Designing a Helical Minibinder Against a DUF1617 Family Protein

The target is a DUF1617 family protein from Lactobacillales, and the binder is a minibinder of 66 residues.

Target sequence: MTQITIETKQKMIYFYQLISAVKARGRQSRAITKFGKLLTEKLGELQEDEKELIARFFEVTEDGNAKKDDEGNLVLLDDAILEDYDAEWDDLHAESVVIDLTEYHPYLTHLISGLLDWNQELSGADAVIYDELLDQLEEIGTEDAE

Starting binder sequence: MSKQDLKNRFQDALAEYRQAFSQFWEVIRNNDDDDDDDNEKARSLQIKMTRAEYEMKELRRELKKA

This is the structural model for those sequences.
Amino acid sequence: MTQITIETKQKMIYFYQLISAVKARGRQSRAITKFGKLLTEKLGELQEDEKELIARFFEVTEDGNAKKDDEGNLVLLDDAILEDYDAEWDDLHAESVVIDLTEYHPYLTHLISGLLDWNQELSGADAVIYDELLDQLEEIGTEDAE
Amino acid sequence: MSKQDLKNRFQDALAEYRQAFSQFWEVIRNNDDDDDDDNEKARSLQIKMTRAEYEMKELRRELKKA
């Protein structure tokens, strides 16, 4: 299966941040941009998941965000319990994200080379995200070379 | 700090997080050309998201103690 797994939905924003920071040209730049679009699609899904969860516990506006009353407080629905909301929020963000790379496969080599050629010192947290991404991408590339 | 005060602050942080995320996503979904102004705006919103998310986690930890 040609895919990568982001361990938790909470990590998606950091993978996007990493990809958006990469400097590349030509085919590498195109591969990075297209990968960023895959991440953007998953972030859009998270947006909808959060709106759906919020709507089960709070009164919402037309755009799906929690309403504020005249004092600036969010309005819990009848029988809604904030602690239950918080637990479900944690469960949502702990879910894994699978990114299918089947259609992306022609760009895979260029993405890997773009990440390897990127001459940027990374801090500890960014370095962990970089290593997690690159390890999974290279494992797919090795399987394809068989 | 009272339990009600912690709940109010948690709700404020949640609202801030959601507003920043909604704005962030609108920016990145339309950023096909890697525009510098859009990239700077997205980064600013991501920072706001991260700060609000951190505050939510800290307030949740405090709520569990109460």

The structures and the binding outcomes described here all came from computer prediction, and none was measured in a laboratory.

The first mutant carried two replacements, F10Y and Q46H. In the starting design, the binder's Phe10, on the first helix, made only light contact with the target's Leu82, Tyr85 and Asp86. Gln46, on the second helix, lay against the target's Ile13 and Gln17 and hydrogen-bonded to Gln17. The mutant was predicted to bind better than the starting design, so both replacements were kept in what became the working design. Tyr10 now packed against Leu82 and Asp86 and hydrogen-bonded to Asp86. His46 gave up the hydrogen bond to Gln17 but touched Tyr14 as well as Ile13 and Gln17, while the backbone of the binder's Ala42 formed its own hydrogen bond to Gln17. A tyrosine offers an acidic residue a polar partner that phenylalanine lacks, which may have helped, though the two replacements were not tested apart.

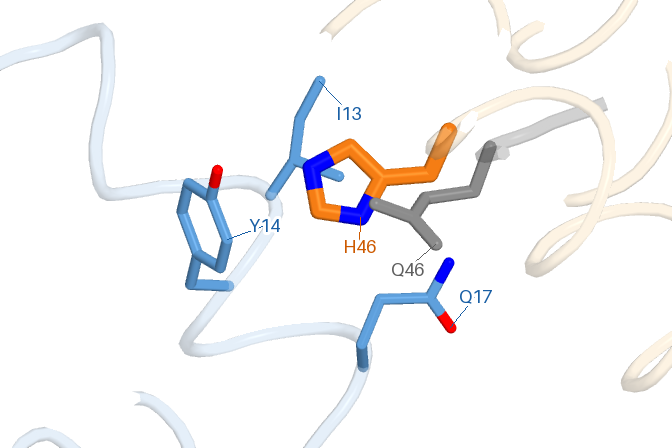
Q46H in close-up, with the old side chain in gray, the new one in orange and the target's Ile13, Tyr14 and Gln17 in blue. Here and below, any dashes link polar atoms that lie close in one sampled model; only those that persist from model to model count as bonds in the text.

The second mutant added Q11F and R60M. Gln11, on the first helix, had packed on the target's Leu74 and Leu82. Arg60, near the end of the second helix, had formed salt bridges with Asp86 and Asp90. By the model, this mutant was more likely to bind, and both replacements were carried forward. Phe11 reached Phe58 as well as the two leucines, and Met60 lay against Leu82, Glu83 and Asp86 without any salt bridge. A plausible reading is that a large hydrophobic side chain suits the greasy surface around position 11 better than an amide does. The share owed to Met60 cannot be separated out.

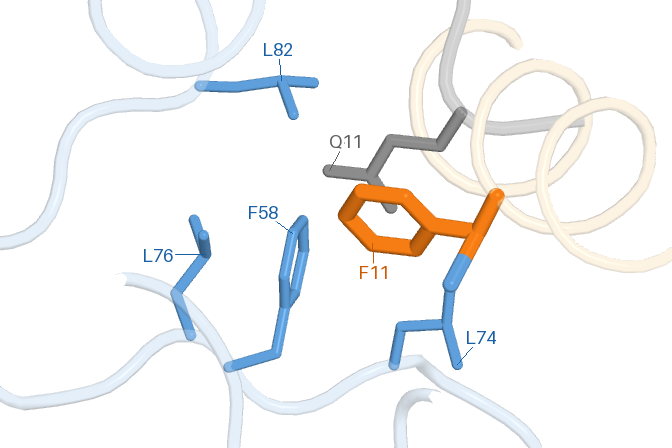
Q11F in close-up, with the target's Phe58, Leu74, Leu76 and Leu82.

The third mutant brought R18Q and W25M, both on the first helix. Arg18 had paired with the target's Glu50, hydrogen-bonded to the backbone of Gln47 and packed on Ile54. Trp25 had covered Thr40, Leu43, Gly44 and Gln47 and hydrogen-bonded to the backbone of Thr40. Predicted binding was improved again, and the pair joined the working design. Gln18 kept its contact with Ile54 and turned to the loop beyond it, with hydrogen bonds to Asn65 and to the backbone of Gly64 and Ala66. Met25 kept only Leu43. An uncharged amide is well matched to a polar loop, which may have outweighed the lost salt bridge, but the gain belongs to the pair.

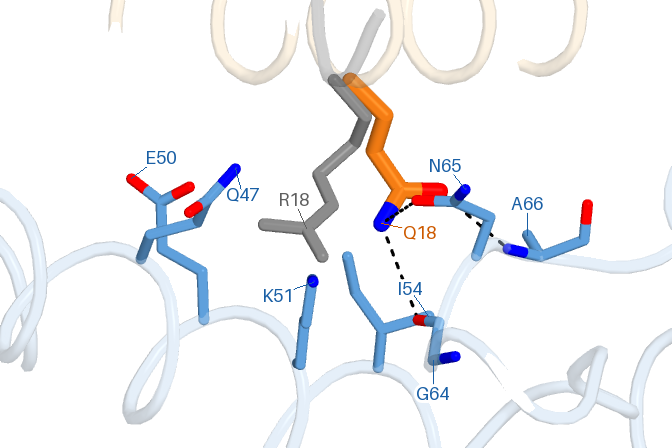
R18Q in close-up, with the target's Gln47, Glu50, Lys51, Ile54, Gly64, Asn65 and Ala66.

The next mutant combined K7T and N30G. Lys7, near the start of the first helix, packed on the target's Leu82; Asn30, at the far end of that helix, had no steady contact. Predicted binding was essentially unchanged, and the working design stayed as it was. Thr7 only grazed Leu82, and Gly30 touched nothing steadily. Threonine is shorter than lysine, so the thinner contact is unsurprising, and it seems to have mattered little.

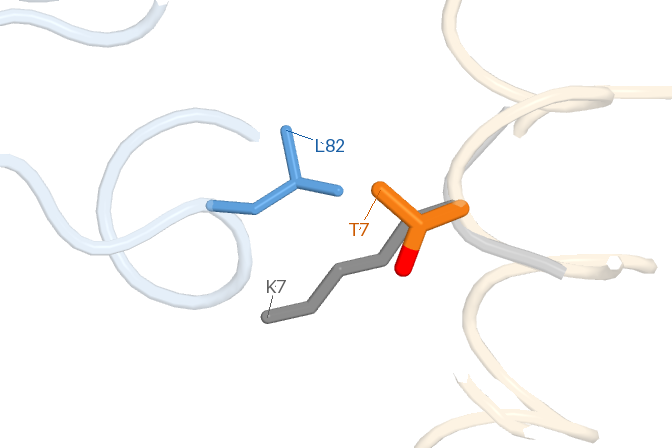
K7T in close-up, with the target's Leu82.

A42I and E53F followed, both on the second helix. Ala42 contributed its backbone hydrogen bond to the target's Gln17, and Glu53 made slight contact with Trp89 and His93. The mutant was about as likely to bind as the working design, by the model, and was not adopted. Ile42 packed on Tyr16 and Ser20 in place of the hydrogen bond, while Phe53 packed on Gln10, Trp89 and His93. The contacts do not explain why this added packing brought no predicted gain.

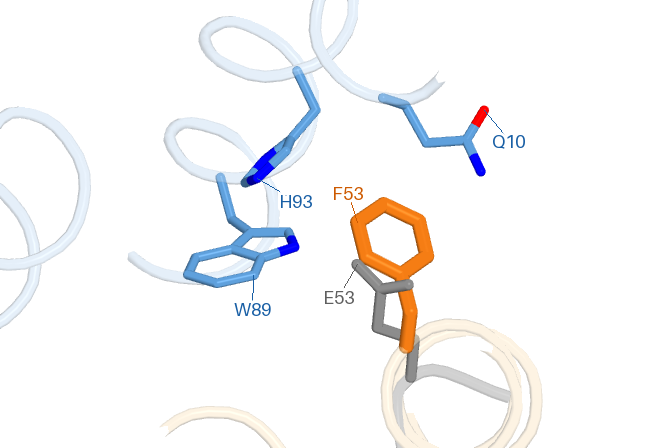
E53F in close-up, with the target's Gln10, Trp89 and His93.

The next pair was K7Y and Y10D. Lys7 still packed on the target's Leu82, and Tyr10 now packed on Leu82, Tyr85 and Asp86 and hydrogen-bonded to Asp86. This mutant was predicted to bind worse, and neither replacement was kept. Tyr7 held on to Leu82, but Asp10 was left with a faint contact there and none with Tyr85 or Asp86. An aspartate placed near the target's own aspartate would be expected to be repelled, so Y10D is the likelier cause, though the pair was tested only together.

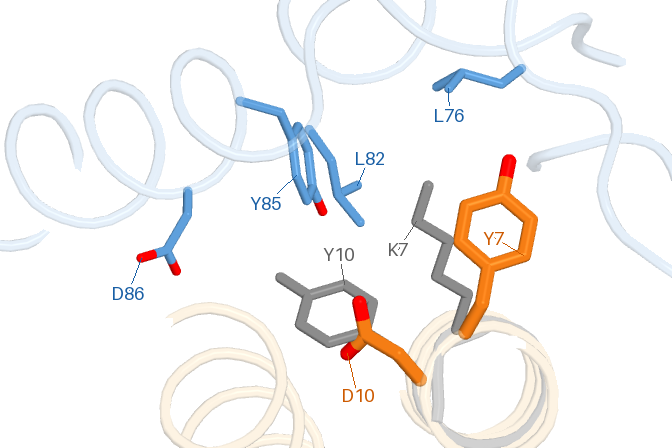
Y10D and K7Y in close-up, with the target's Leu76, Leu82, Tyr85 and Asp86.

S22N was then paired with A66L. Ser22, on the first helix, hydrogen-bonded to the target's Gln47, and Ala66, the binder's last residue, had no steady contact. Predicted binding did not move appreciably, and the working design stood. Asn22 hydrogen-bonded to both Gln47 and Asn65, but Gln18 lost its own hydrogen bond to Asn65; Leu66 still touched nothing steadily. One polar contact may simply have replaced another.

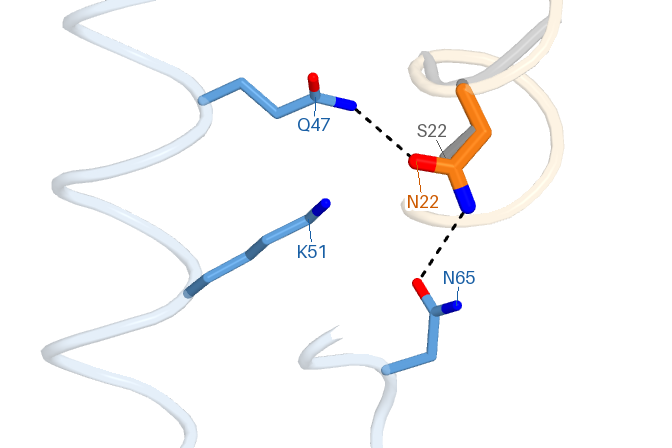
S22N in close-up, with the target's Gln47, Lys51 and Asn65.

K7T returned, this time with E40A. Lys7 had its usual packing on the target's Leu82, and Glu40, early in the second helix, made no steady contact. By the model, the mutant was neither more nor less likely to bind to any meaningful degree, and it was set aside. Thr7 again barely met Leu82, and Ala40 lay clear of the target as Glu40 had. A side chain that touches nothing has little to lose when it is shortened.

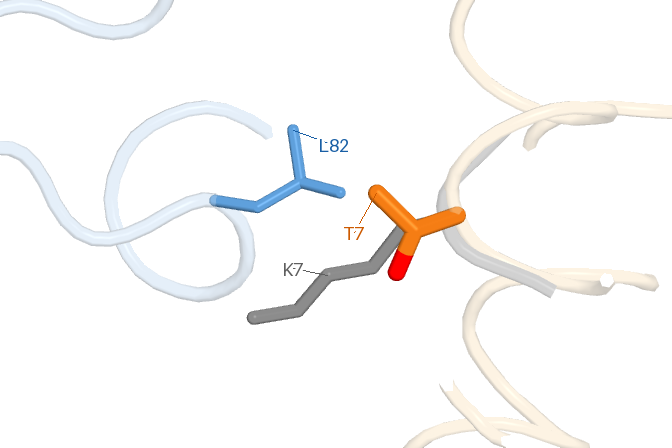
K7T, made alongside E40A, in close-up with the target's Leu82.

The following mutant joined N31F to E53F. Asn31, in the loop between the helices, brushed the target's Tyr16, and Glu53 lightly touched Trp89 and His93. The prediction was level with the working design, which was retained. Phe31 did no more than Asn31 had, while Phe53 again packed on Gln10, Trp89 and His93. The salt bridge between the binder's Asp32 and the target's Lys37 disappeared, which may have offset the new packing.

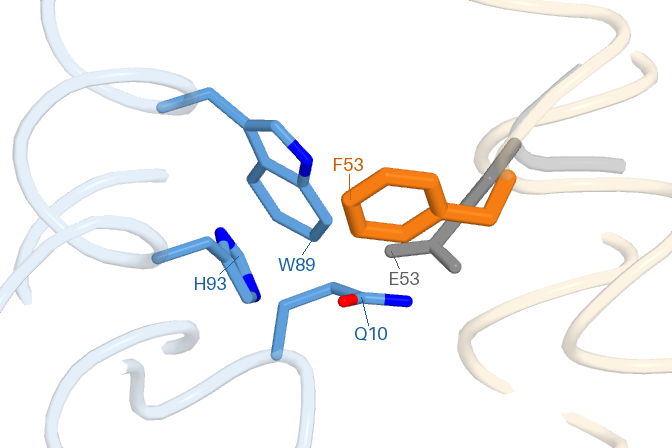
E53F, made alongside N31F, in close-up with the target's Gln10, Trp89 and His93.

Q19E and A42I came next. Gln19, on the first helix, had no steady contact, and Ala42 made its backbone hydrogen bond to the target's Gln17. The mutant was predicted to bind about as tightly as the working design and was not carried forward. Glu19 remained without contact, and Ile42 only skimmed Tyr16, Gln17 and Ser20. The isoleucine's extra hydrophobic surface found little to rest on here, in keeping with the flat result.

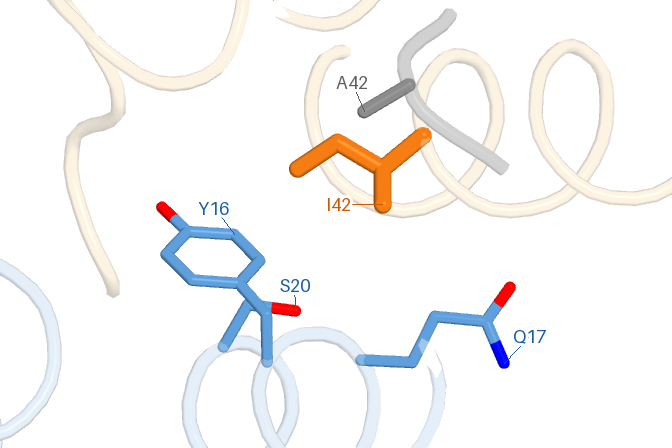
A42I in close-up, with the target's Tyr16, Gln17 and Ser20.

In the next mutant, S22N was combined with A42I. Ser22 hydrogen-bonded to the target's Gln47, and Ala42 to Gln17 through its backbone. Predicted binding was again roughly the same, so nothing changed in the working design. Asn22 bonded to Gln47 and Asn65, and Ile42 packed on Tyr16. Against these, Gln18 lost its bond to Asn65 and Phe24 its packing on Tyr16, so gains and losses may have balanced.

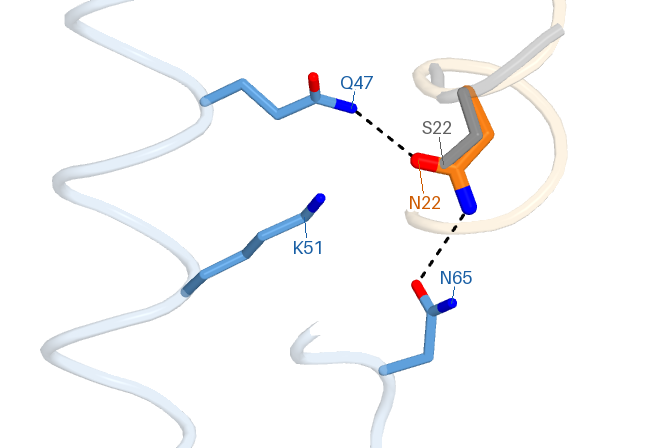
S22N, made alongside A42I, in close-up with the target's Gln47, Lys51 and Asn65.

M56H and K57Y changed neighbors on the second helix. Met56 had no steady contact in the working design, whereas Lys57 formed a salt bridge with the target's Asp90. The mutant was far less likely to bind, by the model, and was rejected. His56 packed on Trp89, but Tyr57 touched nothing steadily and the salt bridge was gone. Losing a positive charge opposite an aspartate is a reasonable suspect, although the size of the drop is more than that one contact readily explains.

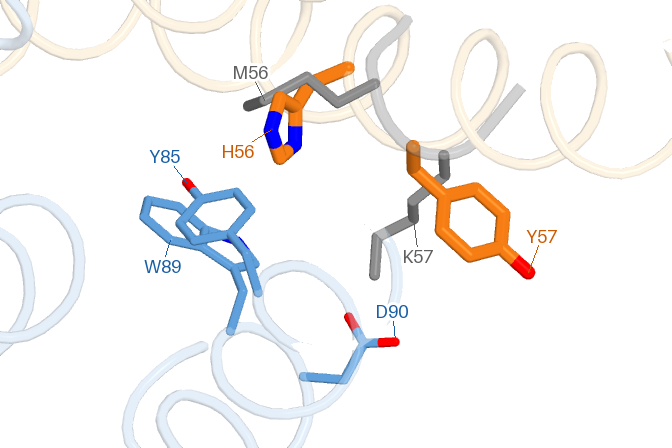
M56H and K57Y in close-up, with the target's Tyr85, Trp89 and Asp90.

K7T appeared once more, with N31F. Lys7 packed on the target's Leu82, and Asn31 lightly touched Tyr16. No real change in binding was predicted, and the working design remained in place. Thr7 and Phe31 both made only slight contact with those same residues. Two of the binder's salt bridges, from Asp32 to Lys37 and from Asp36 to Lys23, were also lost, which suggests that these charge pairs add little.

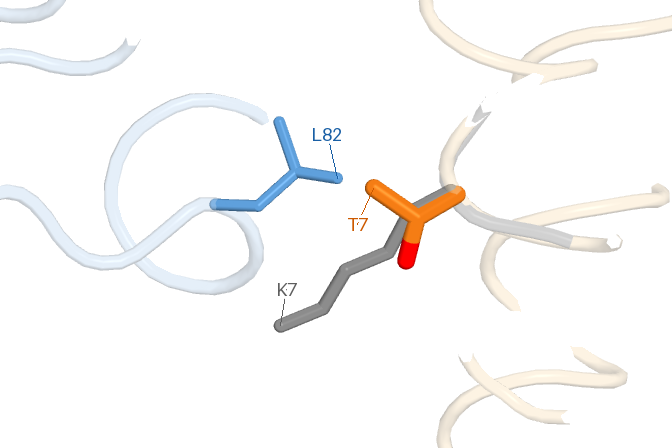
K7T, made alongside N31F, in close-up with the target's Leu82.

F24W and I28Y enlarged two side chains on the first helix. Phe24 packed on the target's Ile13 and Tyr16, and Ile28 on Tyr16 and Thr40. This mutant was predicted to bind much more weakly, and both replacements were dropped. Trp24 shifted to Tyr16, Thr40 and Leu43, losing Ile13, while Tyr28 met Lys37 and Thr40 but no longer Tyr16. Met25 also lost Leu43. The bulkier rings probably did not fit the space that the smaller side chains had filled.

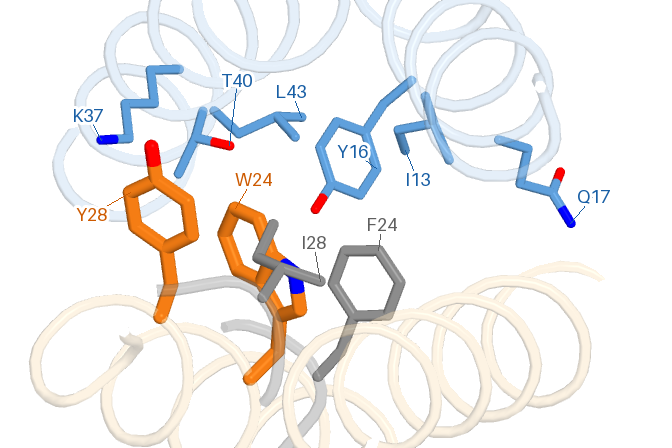
F24W and I28Y in close-up, with the target's Ile13, Tyr16, Gln17, Lys37, Thr40 and Leu43.

Y10R and E53R each introduced a positive charge. Tyr10 packed on the target's Leu82, Tyr85 and Asp86 and hydrogen-bonded to Asp86; Glu53 made slight contact with Trp89 and His93. Predicted binding was reduced, and the working design was kept. Arg10 packed on Leu82 and formed a salt bridge with Asp86, and Arg53 hydrogen-bonded to Tyr14. Arginine lacks tyrosine's aromatic ring, and the contact with Tyr85 was lost, which the new salt bridge may not have repaid.

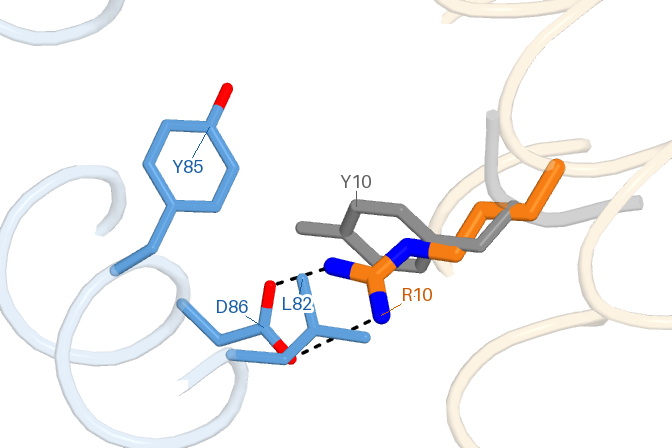
Y10R in close-up, with the target's Leu82, Tyr85 and Asp86.

A15G was made with M56D. Ala15, on the first helix, only just met the target's Lys68 and Leu74, and Met56 had no steady contact. The mutant was predicted to bind about equally well, and it was not adopted. Gly15 and Asp56 both lacked steady contact. With so little touching the target at either position beforehand, there was little to lose.

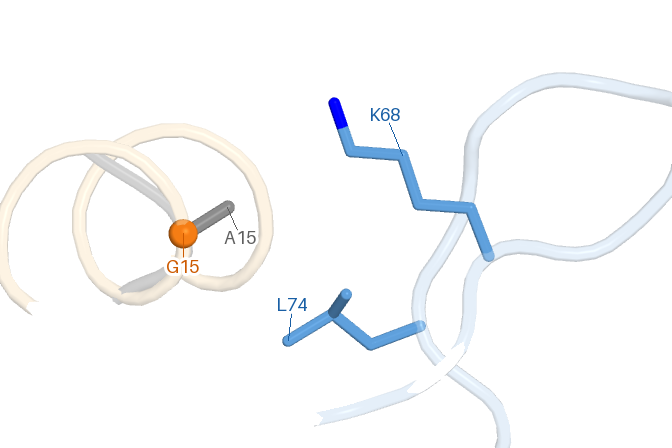
A15G in close-up, with the target's Lys68 and Leu74.

R43K and E53F were both on the second helix. Arg43 grazed the target's Gln17, and Glu53 lightly touched Trp89 and His93. Predicted binding held steady, and the working design was left alone. Lys43 kept the same slight contact and the same charge, while Phe53 packed on Gln10, Trp89 and His93, as it had before. Why that packing earns nothing is not clear from the contacts.

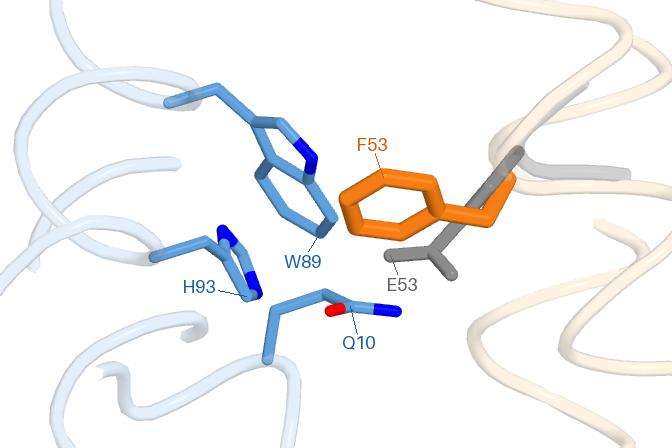
E53F, made alongside R43K, in close-up with the target's Gln10, Trp89 and His93.

The best design overall was therefore the one reached with the third mutant, carrying F10Y, Q11F, R18Q, W25M, Q46H and R60M. It is predicted to bind far better than the starting design.

Final binder sequence: MSKQDLKNRYFDALAEYQQAFSQFMEVIRNNDDDDDDDNEKARSLHIKMTRAEYEMKELMRELKKA

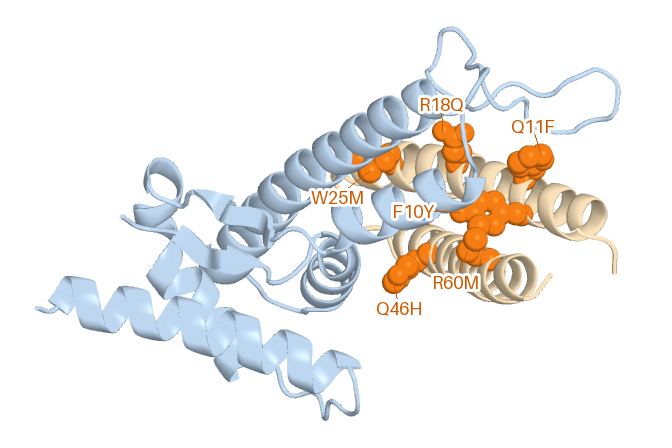
The whole final complex, with the target in pale blue, the binder in pale orange and the side chains that differ from the start as orange spheres.

Taken together, the predictions favor a binder whose first helix presents hydrophobic side chains to this target, with polar ones at chosen points. Phe11 and Leu14 cover the target's Phe58 and Leu74, and Phe11 also reaches Leu76 and Leu82. Position 10 favors tyrosine, which can both pack and hydrogen-bond beside Asp86; the mutants with aspartate or arginine there were predicted to be worse, though each carried a second replacement. At position 18, glutamine suits the polar loop at Gly64 to Ala66. Phe24 and Ile28 fill the area around Ile13, Tyr16 and Thr40, and enlarging both together is best avoided. On the second helix, His46 and Met60 belong to the favored design, and Lys57 is worth keeping opposite Asp90, since the mutant that lost it fell sharply, again with a partner.

Other positions look forgiving. Threonine at 7, asparagine at 22, isoleucine at 42 and phenylalanine at 53 left the prediction about level in every combination tried, even where they added contacts. More contact alone is therefore a poor guide; the predictions reward side chains whose size, polarity and charge match the surface they meet.